Target, a regulatory protein from Alphaproteobacteria (possibly a single domain of it): MKSFLRICTALAVFAFPSMGWTDVNLLMAEEPGCSWCARWNAEVGDAYHLTDEGRTAPLQRFDLHDGPPDGVTLKSGIYFTPTFVLVKDGVELSRIEGYPGEDFFWGFLARMLENAGLPAGEPTQDNG

Starting antibody Fv: VH: QVQLVQSGAEVKKPGSSVKVSCKASGGTLNNYFVHWVRQAPGQGLEWMGGIVILIGISDYNQRFKGRVTITADESTSTAYMELSSLRSEDTAVYYCARDGNPHTPINALAYWGQGTLVTVSS VL: DIVMTQTPLSLSVTPGQPASISCRSSQSLLYQIGLYALHWYLQKPGQSPQLLIYFASNRASGVPDRFSGSGSGTDFTLKISRVEAEDVGVYYCMQTLELQLTFGQGTKLEIK

This is the structural model for those sequences.
Amino acid sequence: MKSFLRICTALAVFAFPSMGWTDVNLLMAEEPGCSWCARWNAEVGDAYHLTDEGRTAPLQRFDLHDGPPDGVTLKSGIYFTPTFVLVKDGVELSRIEGYPGEDFFWGFLARMLENAGLPAGEPTQDNG
Amino acid sequence: QVQLVQSGAEVKKPGSSVKVSCKASGGTLNNYFVHWVRQAPGQGLEWMGGIVILIGISDYNQRFKGRVTITADESTSTAYMELSSLRSEDTAVYYCARDGNPHTPINALAYWGQGTLVTVSS
Amino acid sequence: DIVMTQTPLSLSVTPGQPASISCRSSQSLLYQIGLYALHWYLQKPGQSPQLLIYFASNRASGVPDRFSGSGSGTDFTLKISRVEAEDVGVYYCMQTLELQLTFGQGTKLEIK
């Protein structure tokens, strides 16, 4: 009798999804045959999860034609692939439409996170 | 609604440098691509380079071989273009232009400054 | 660099008649299916360039519907269905597929 209760209790405890401990994501809209998506994957995407930015805003990919993940509210439609959308609790904060190249991508993302009160990794460069 | 306002016309001697400023009236340039485009008398448009003020990252037309330097001041929302080692063929109107949407690299140049005439003569 | 070639370089049109300007790129301007990074500008005498058409076929705000853009791949066309006196100036195509932005040579439109 004690063994069955422990098993049932343990299974019930572990059934909850872990969505609650990540409330910030970087969404990536992509589609088959997207050459600029492939370029981003090669230049940034393979190592994204290893960066401070990637840990602050984990990547979630979605196919443009399937629409965004359930529970996401976008400010507007997505017309470019790739498009990157910074979301918090499923609500869009800001976006990068298209891939501007590696240096510009990191620059924009760092400022998007800073403006959202979520600074990660590199400090803002002075430009004088 | 947004207007780009550039610094005034300049007359320069060969071998000197010129620095032109570009600032938004009724908005900001900080989070947009700001481009510099020139037009020699009776000639077409030639892209010189661009910058995103917010992040301080720039790119250049390779044909200038490092003679052009594009910088910005985020606190004043101002972009600058400096052209060095001036020659007579650098006589042109210099435009700044902003793209239409922030964070979108393939956008058209939707807003243009009034242009700055730079005359290079001895 | 992507080379942009316009034809004709000069065009003289009787008011009320149509005009057509061609722009050809040295490589495809396809960004993604249905989206070409090709734009058209008008520079009126003594003025800065102004955007007419973006992404090959979309009219910019305030641009009359007598202006239309079309094309794909490497071949693009700007059409004016009925030329008016205010349409005089120089027309430029420009590509944004690469950050090394390039313009066509310009097409000067005059009223005959």
């Amino acid at each position: 009798m004690k063994s069955f209760l422990r098993i049932c209790t343990a299974l019930a405890v572990f059934a909850f999804p872990s969505m609650g401990w990540t409330d910030v994501n970087l969404l990536m809209a992509e589609e088959p045959g997207c050459s600029w998506c492939a370029r981003w994957n090669a230049e940034v995407g393979d190592a994204y999860h290893l960066t401070d930015e990637g840990r602050t805003a984990p990547l979630q990919r979605f196919d443009l034609h399937d629409g965004p993940p359930d529970g996401v509210t976008l400010k507007s439609g997505i017309y470019f692939t790739p498009t990157f959308v910074l979301v918090k609790d499923g609500v869009e904060l800001s976006r990068i439409e298209g891939y501007p190249g590696e240096d510009f991508f990191w620059g924009f993302l760092a400022r998007m996170l800073e403006n959202a009160g979520l600074p990660a990794g590199e400090p803002t460069q002075d430009n004088g | 609604q947004v207007q780009l306002v550039q610094s005034g016309a300049e007359v320069k001697k060969p071998g000197s440098s010129v620095k032109v400023s570009c600032k938004a009236s009724g908005g900001t340039l900080n989070n947009y691509f700001v481009h510099w485009v020139r037009q020699a008398p009776g000639q077409g448009l030639e892209w010189m380079g661009g910058i995103v003020i917010l992040i301080g990252i720039s790119d250049y037309n390779q044909r200038f071989k490092g003679r052009v330097t594009i910088t910005a001041d985020e606190s004043t929302s101002t972009a600058y273009m400096e052209l060095s080692s001036l020659r007579s063929e650098d006589t042109a109107v210099y435009y700044c232009a902003r793209d239409g949407n922030p964070h979108t690299p393939i956008n058209a140049l939707a807003y243009w400054g009034q242009g700055t005439l730079v005359t290079v003569s001895s | 660099d992507i080379v942009m070639t316009q034809t004709p370089l000069s065009l003289s049109v009787t008011p009320g008649q149509p005009a057509s300007i061609s722009c050809r790129s040295s490589q495809s301007l396809l960004y993604q299916i249905g989206l070409y990074a090709l734009h058209w500008y008008l520079q009126k005498p003594g003025q800065s360039p102004q955007l007419l058409i973006y992404f090959a076929s979309n009219r910019a705000s305030g641009v009359p519907d007598r202006f239309s853009g079309s094309g794909s791949g490497t071949d693009f066309t700007l059409k004016i269905s009925r030329v008016e006196a205010e349409d005089v100036g120089v027309y430029y195509c420009m590509q944004t597929l690469e950050l090394q932005l390039t313009f066509g040579q310009g097409t000067k439109l005059e009223i005959k």

The site had two main patches. The heavy chain (HC) covered a helix bearing target Asp103, Phe104, Gly107, Phe108 and Arg111, while the light chain (LC) met target Trp36 and the loop from Tyr79 to Thr81. CDR-H3 lay along target Glu97 to Pro100.

Binder residues are marked HC or LC and numbered sequentially along each chain, not by an antibody scheme. All structures and binding effects described here were computed, and none was measured in a laboratory.

## Trial 1: HC Val52Trp + His103Gln

HC Val52, in CDR-H2, rested on target Phe104 and Phe108, and HC His103, in CDR-H3, grazed target Glu97. With Val52Trp + His103Gln, the prediction was that the binder might well bind less avidly than the baseline, at this point the starting design.

The tryptophan kept both phenylalanines and the glutamine skimmed target Arg95 to Glu97, but LC Tyr31 and Gln32 lost their packing on target Phe80. The bulky indole may have shifted the Fv, though neither substitution was tested alone.

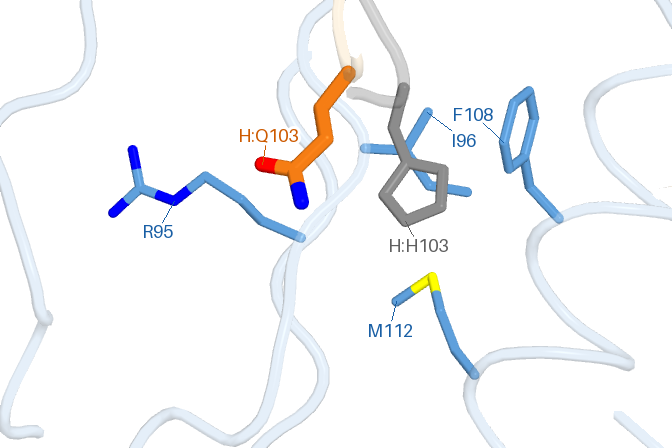
HC His103Gln, with the old side chain gray, the new one orange, and target Arg95, Ile96, Phe108 and Met112 blue. Each close-up shows one of several predicted models, with close polar atoms joined by dashes; the text goes by what most predictions agree on, which may be fewer bonds.

## Trial 2: HC His103Tyr

The same histidine, only brushing target Glu97, became a larger aromatic. What His103Tyr produced was essentially unaltered predicted binding, and the baseline stood.

The tyrosine packed against target Phe108 and formed a main-chain hydrogen bond with the backbone of target Glu97. Such a bond requires no particular side chain, which may be why it brought no advantage.

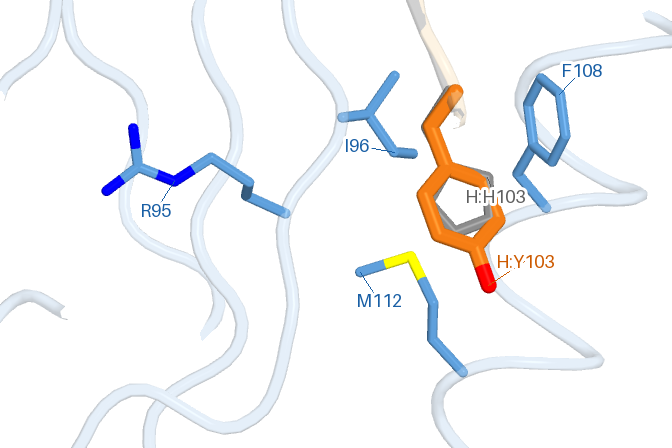
HC His103Tyr beside target Arg95, Ile96, Phe108 and Met112.

## Trial 3: LC Gln32Val

LC Gln32, in CDR-L1, lay against target Phe80 and hydrogen-bonded to target Thr81 and the backbone of Tyr79 and Thr81. On a quick reading of the prediction, Gln32Val seemed to hurt binding.

The valine touched only target Glu31. Short and lacking an amide, it probably could not replace the glutamine's polar hold on the loop.

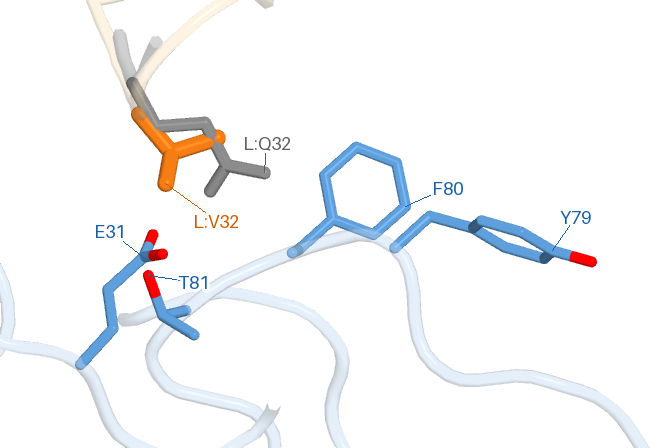
LC Gln32Val with target Glu31, Tyr79, Phe80 and Thr81.

## Trial 4: HC Ser58Asn + LC Tyr31Gly

HC Ser58, in CDR-H2, scarcely reached target Phe104. LC Tyr31, in CDR-L1, packed against target Trp36 and Phe80 and hydrogen-bonded to the Thr81 backbone. For the binder carrying both substitutions, the modelled association was strongly disfavored relative to the baseline.

No reliable pose emerged. Removing a ring from between two target aromatics was the likelier cause, although the asparagine's share remained unknown.

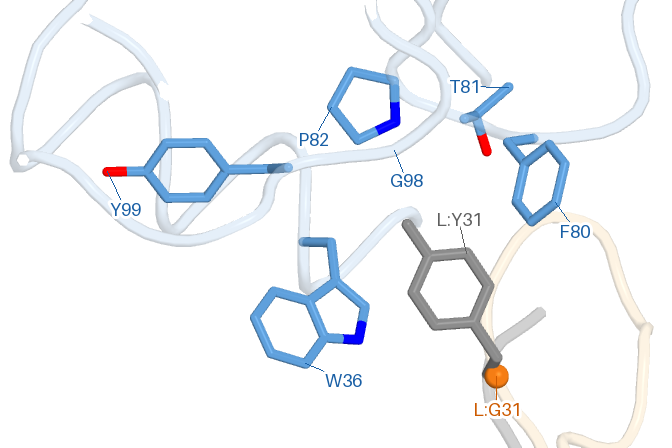
LC Tyr31Gly among target Trp36, Phe80, Thr81 and Tyr99.

## Trial 5: HC Ile55Ser + LC Gln32Val

HC Ile55, in CDR-H2, covered target Phe104 and Gly107, while LC Gln32 held the target's Tyr79 to Thr81 loop. Seemingly, this variant's predicted affinity was far lower than the baseline's.

The binder could not be placed with confidence. Since LC Gln32Val alone had cost less, the small, polar serine probably added harm by uncovering a hydrophobic stretch of helix.

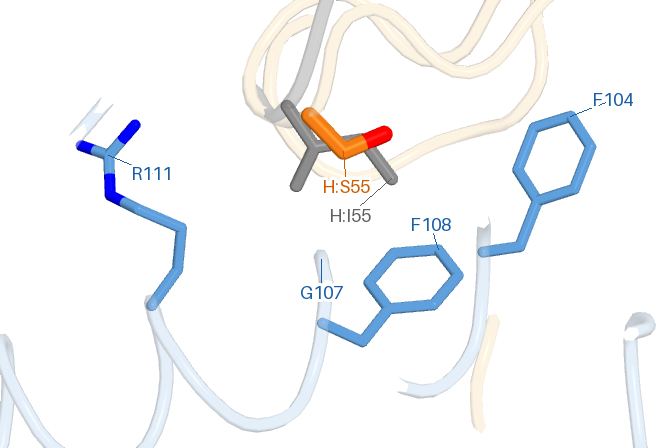
HC Ile55Ser, laid onto the earlier design's pose, with target Phe104, Gly107, Phe108 and Arg111.

## Trial 6: HC Ile57Lys

HC Ile57, in CDR-H2, sat against target Asp103 and Phe104. With Ile57Lys, the binder was expected to bind less avidly.

The lysine retained both neighbors but formed no salt bridge with the aspartate, and LC Tyr31 came off target Phe80. A branched hydrophobic side chain apparently suited this spot better than a flexible, charged one.

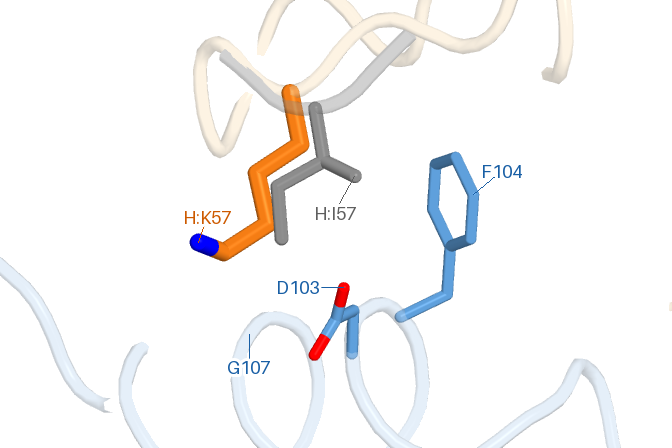
HC Ile57Lys next to target Asp103, Phe104 and Gly107.

## Trial 7: HC Ser58Gly + Thr104Asp

HC Ser58 lay at the fringe of target Phe104, and HC Thr104, in CDR-H3, contacted target Phe80 and Glu97. What Ser58Gly + Thr104Asp produced was weaker computed binding.

The glycine stayed peripheral. The aspartate kept target Glu97, but neither it nor LC Tyr31 packed on target Phe80. Repulsion between the two carboxylates was plausible, as was a loosening of CDR-H2 by glycine.

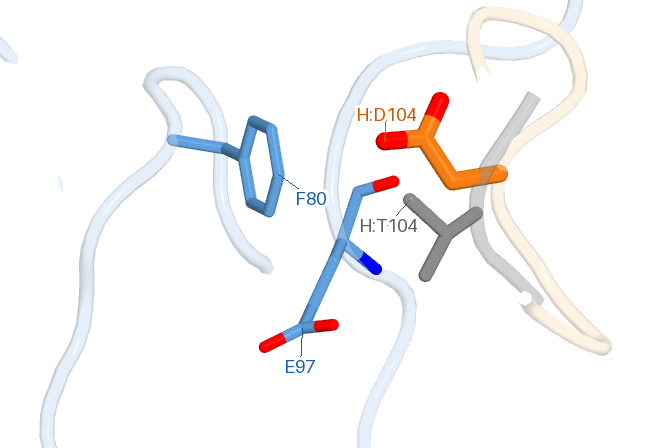
HC Thr104Asp with target Phe80 and Glu97.

## Trial 8: HC Phe33Ile + Ile57Asn

HC Phe33, in CDR-H1, met target Phe104 and Phe108, and HC Ile57 met target Asp103 and Phe104. In brief, Phe33Ile + Ile57Asn seemed to hurt predicted binding severely.

There was no trustworthy pose to inspect. Both substitutions probably thinned the hydrophobic cover over target Phe104, but their effects could not be separated.

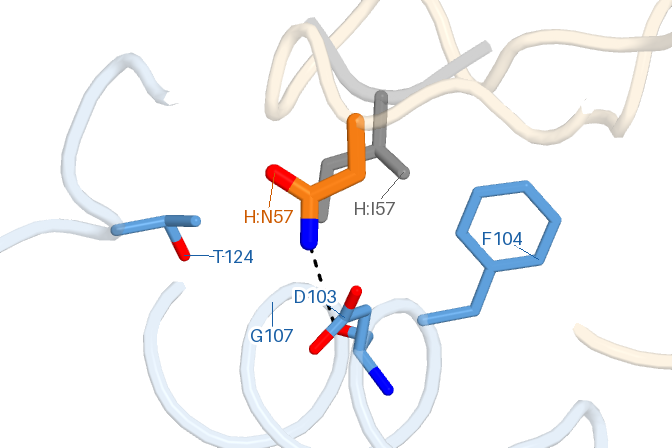
HC Ile57Asn near target Asp103, Phe104 and Gly107.

## Trial 9: HC Ile55Tyr

Here HC Ile55, lying over target Phe104 and Gly107, was changed alone. For the binder carrying Ile55Tyr, the computed association was heavily disfavored relative to the baseline.

The binding mode became uncertain. A glycine lets a partner approach a helix closely, so tyrosine may have been too large where serine had been too small.

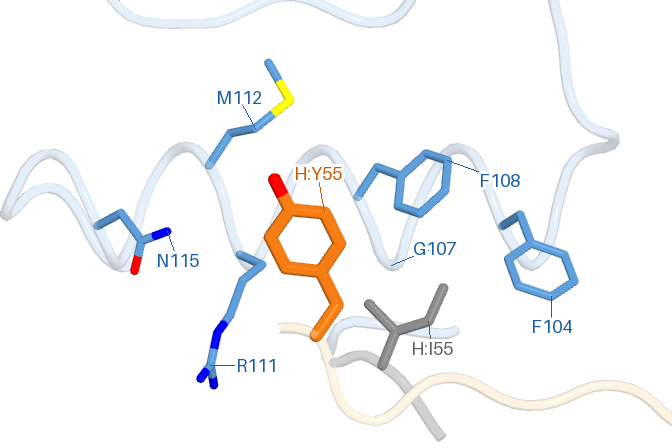
HC Ile55Tyr with target Phe104, Gly107, Phe108 and Arg111.

## Trial 10: LC Tyr31Phe

This substitution removed the hydroxyl from LC Tyr31, which touched target Trp36 and Phe80 and bonded to the Thr81 backbone. The Tyr31Phe variant's predicted affinity appeared higher, and it became the baseline.

The ring kept both aromatic partners while giving up the hydrogen bond. LC Gln32 gained packing and a hydrogen bond with target Glu31, and the LC Leu97 backbone bonded to target Trp36. The ring seemed to be what mattered, and shedding the hydroxyl may have let the light chain settle better.

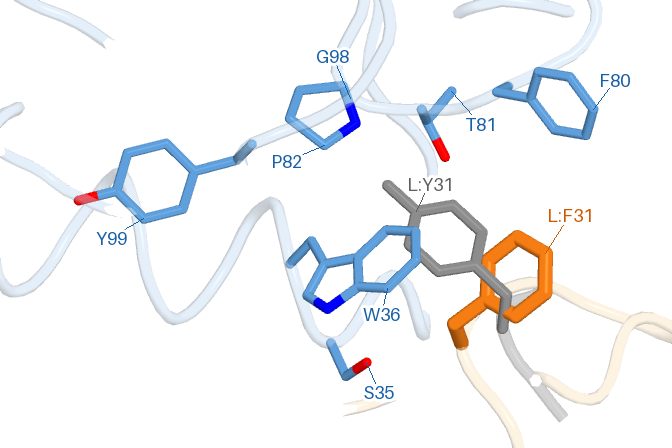
LC Tyr31Phe among target Ser35, Trp36, Phe80 and Thr81.

## Trial 11: LC Leu99Phe

LC Leu99, in CDR-L3, leaned on target Phe104. With Leu99Phe, the binder was predicted to bind less avidly than the new baseline.

The phenylalanine kept that contact, and HC Thr104 gained a hydrogen bond to target Glu97. The contacts did not explain the decline.

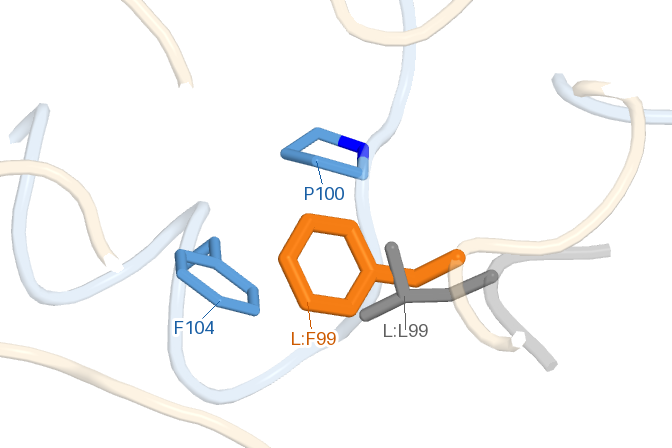
LC Leu99Phe beside target Pro100 and Phe104.

## Trial 12: HC Thr104Leu + LC Gln32Gly

In this baseline, HC Thr104 hydrogen-bonded to the backbone of target Glu97, and LC Gln32 linked target Glu31 with the Tyr79 to Thr81 loop. What the pair of substitutions produced was much weaker modelled binding.

The leucine merely grazed target Glu97, and the glycine target Glu31. LC Ile33 picked up target Leu64, but LC Phe31 lost target Trp36. Missing hydrogen bonds probably let the interface slip, though neither substitution could be blamed alone.

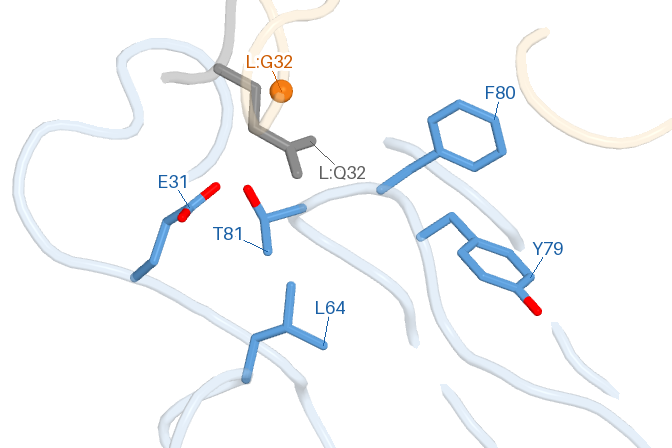
LC Gln32Gly with target Glu31, Leu64, Tyr79, Phe80 and Thr81.

## Trial 13: HC Pro105Gln

HC Pro105, in CDR-H3, rested against target Pro100. At a glance, Pro105Gln seemed neutral for predicted binding, and it was not kept.

The glutamine packed against target Trp36, Tyr99 and Pro100, hydrogen-bonded to Trp36 and paired backbones with Glu97. Meanwhile, LC Gln32 lost its bond to target Glu31. That loss, along with the loss of proline's rigidity, may have offset the gains.

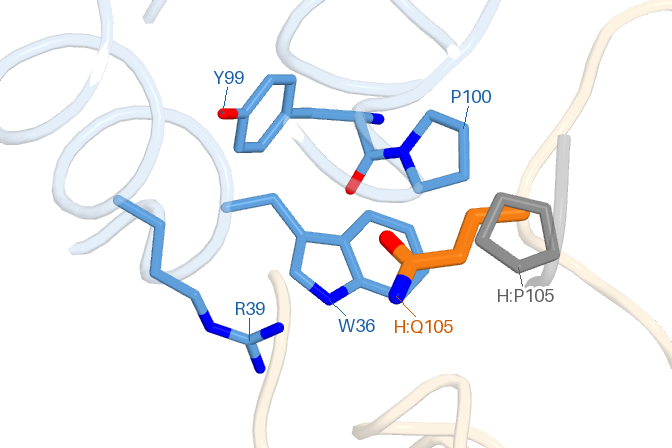
HC Pro105Gln near target Trp36, Arg39, Tyr99 and Pro100.

## Trial 14: HC Ile57Glu

An acidic residue replaced HC Ile57, the neighbor of target Asp103 and Phe104. For the binder carrying Ile57Glu, the predicted association was sharply disfavored relative to the baseline.

No dependable pose was found. Glutamate probably combined poorer hydrophobic packing with repulsion from target Asp103, which would fit the milder penalty for lysine.

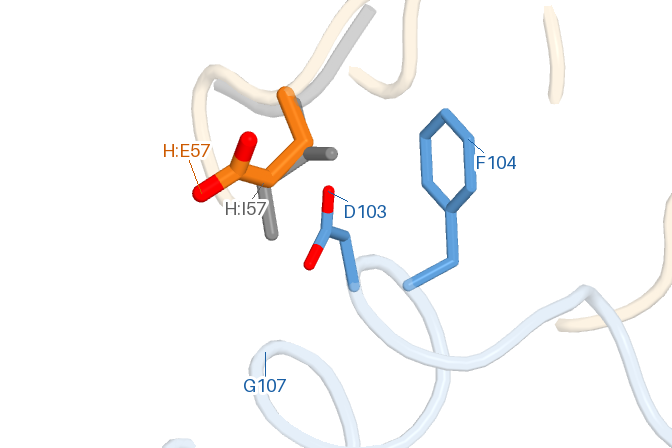
HC Ile57Glu next to target Asp103, Phe104 and Gly107.

## Trial 15: LC Ile33Pro + Leu35Lys

In CDR-L1, LC Ile33 hardly reached target Glu31 and Pro32, and LC Leu35 lay on target Phe80. Seemingly, the Ile33Pro + Leu35Lys variant's computed affinity was higher than the baseline's, and both substitutions were kept.

The proline packed against target Glu31 and Gly33, and the lysine traded the Phe80 contact for a hydrogen bond to the target Tyr79 backbone. The LC Phe31 backbone also gained a bond to target Ser35. Proline may have steadied the loop while lysine supplied a long-reaching donor, but the credit belonged to the pair.

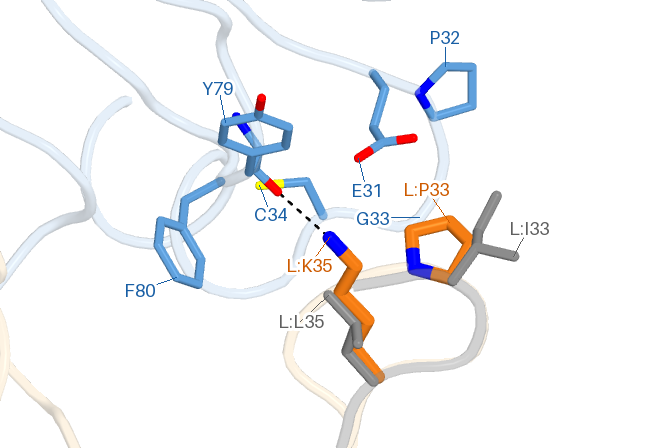
LC Ile33Pro + Leu35Lys with target Glu31, Pro32, Gly33, Tyr79 and Phe80.

## The resulting design and the target's preferences

The best design carried LC Tyr31Phe + Ile33Pro + Leu35Lys and was predicted to bind far better than the start: VH: QVQLVQSGAEVKKPGSSVKVSCKASGGTLNNYFVHWVRQAPGQGLEWMGGIVILIGISDYNQRFKGRVTITADESTSTAYMELSSLRSEDTAVYYCARDGNPHTPINALAYWGQGTLVTVSS VL: DIVMTQTPLSLSVTPGQPASISCRSSQSLLFQPGKYALHWYLQKPGQSPQLLIYFASNRASGVPDRFSGSGSGTDFTLKISRVEAEDVGVYYCMQTLELQLTFGQGTKLEIK

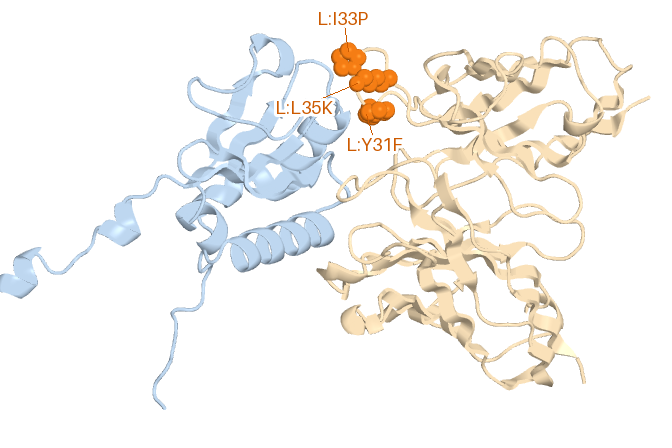
The whole final complex, with the target pale blue, the binder pale orange and the side chains that differ from the start as orange spheres.

On the target helix, the predictions favored the original hydrophobic set of HC Phe33, Val52, Ile55 and Ile57 with LC Leu99, all gathered around target Phe104. Single substitutions argued against larger aromatics at HC 55 and LC 99, and against charge, especially negative charge, at HC 57. HC Phe33 and Val52 were changed only in pairs, and the links from HC Leu54 and Glu74 to target Arg111 went untested.

In CDR-H3, extra contacts at HC 103 and 105 brought no predicted benefit, and both pairs that replaced HC Thr104 fared worse.

All the gains came in CDR-L1. There the predictions favored phenylalanine at LC 31 against target Trp36 and Phe80, a hydrogen-bonding glutamine at LC 32, and proline at LC 33 together with lysine at LC 35. They argued for preserving the ring at LC 31 and the amide at LC 32 while refining the loop around them.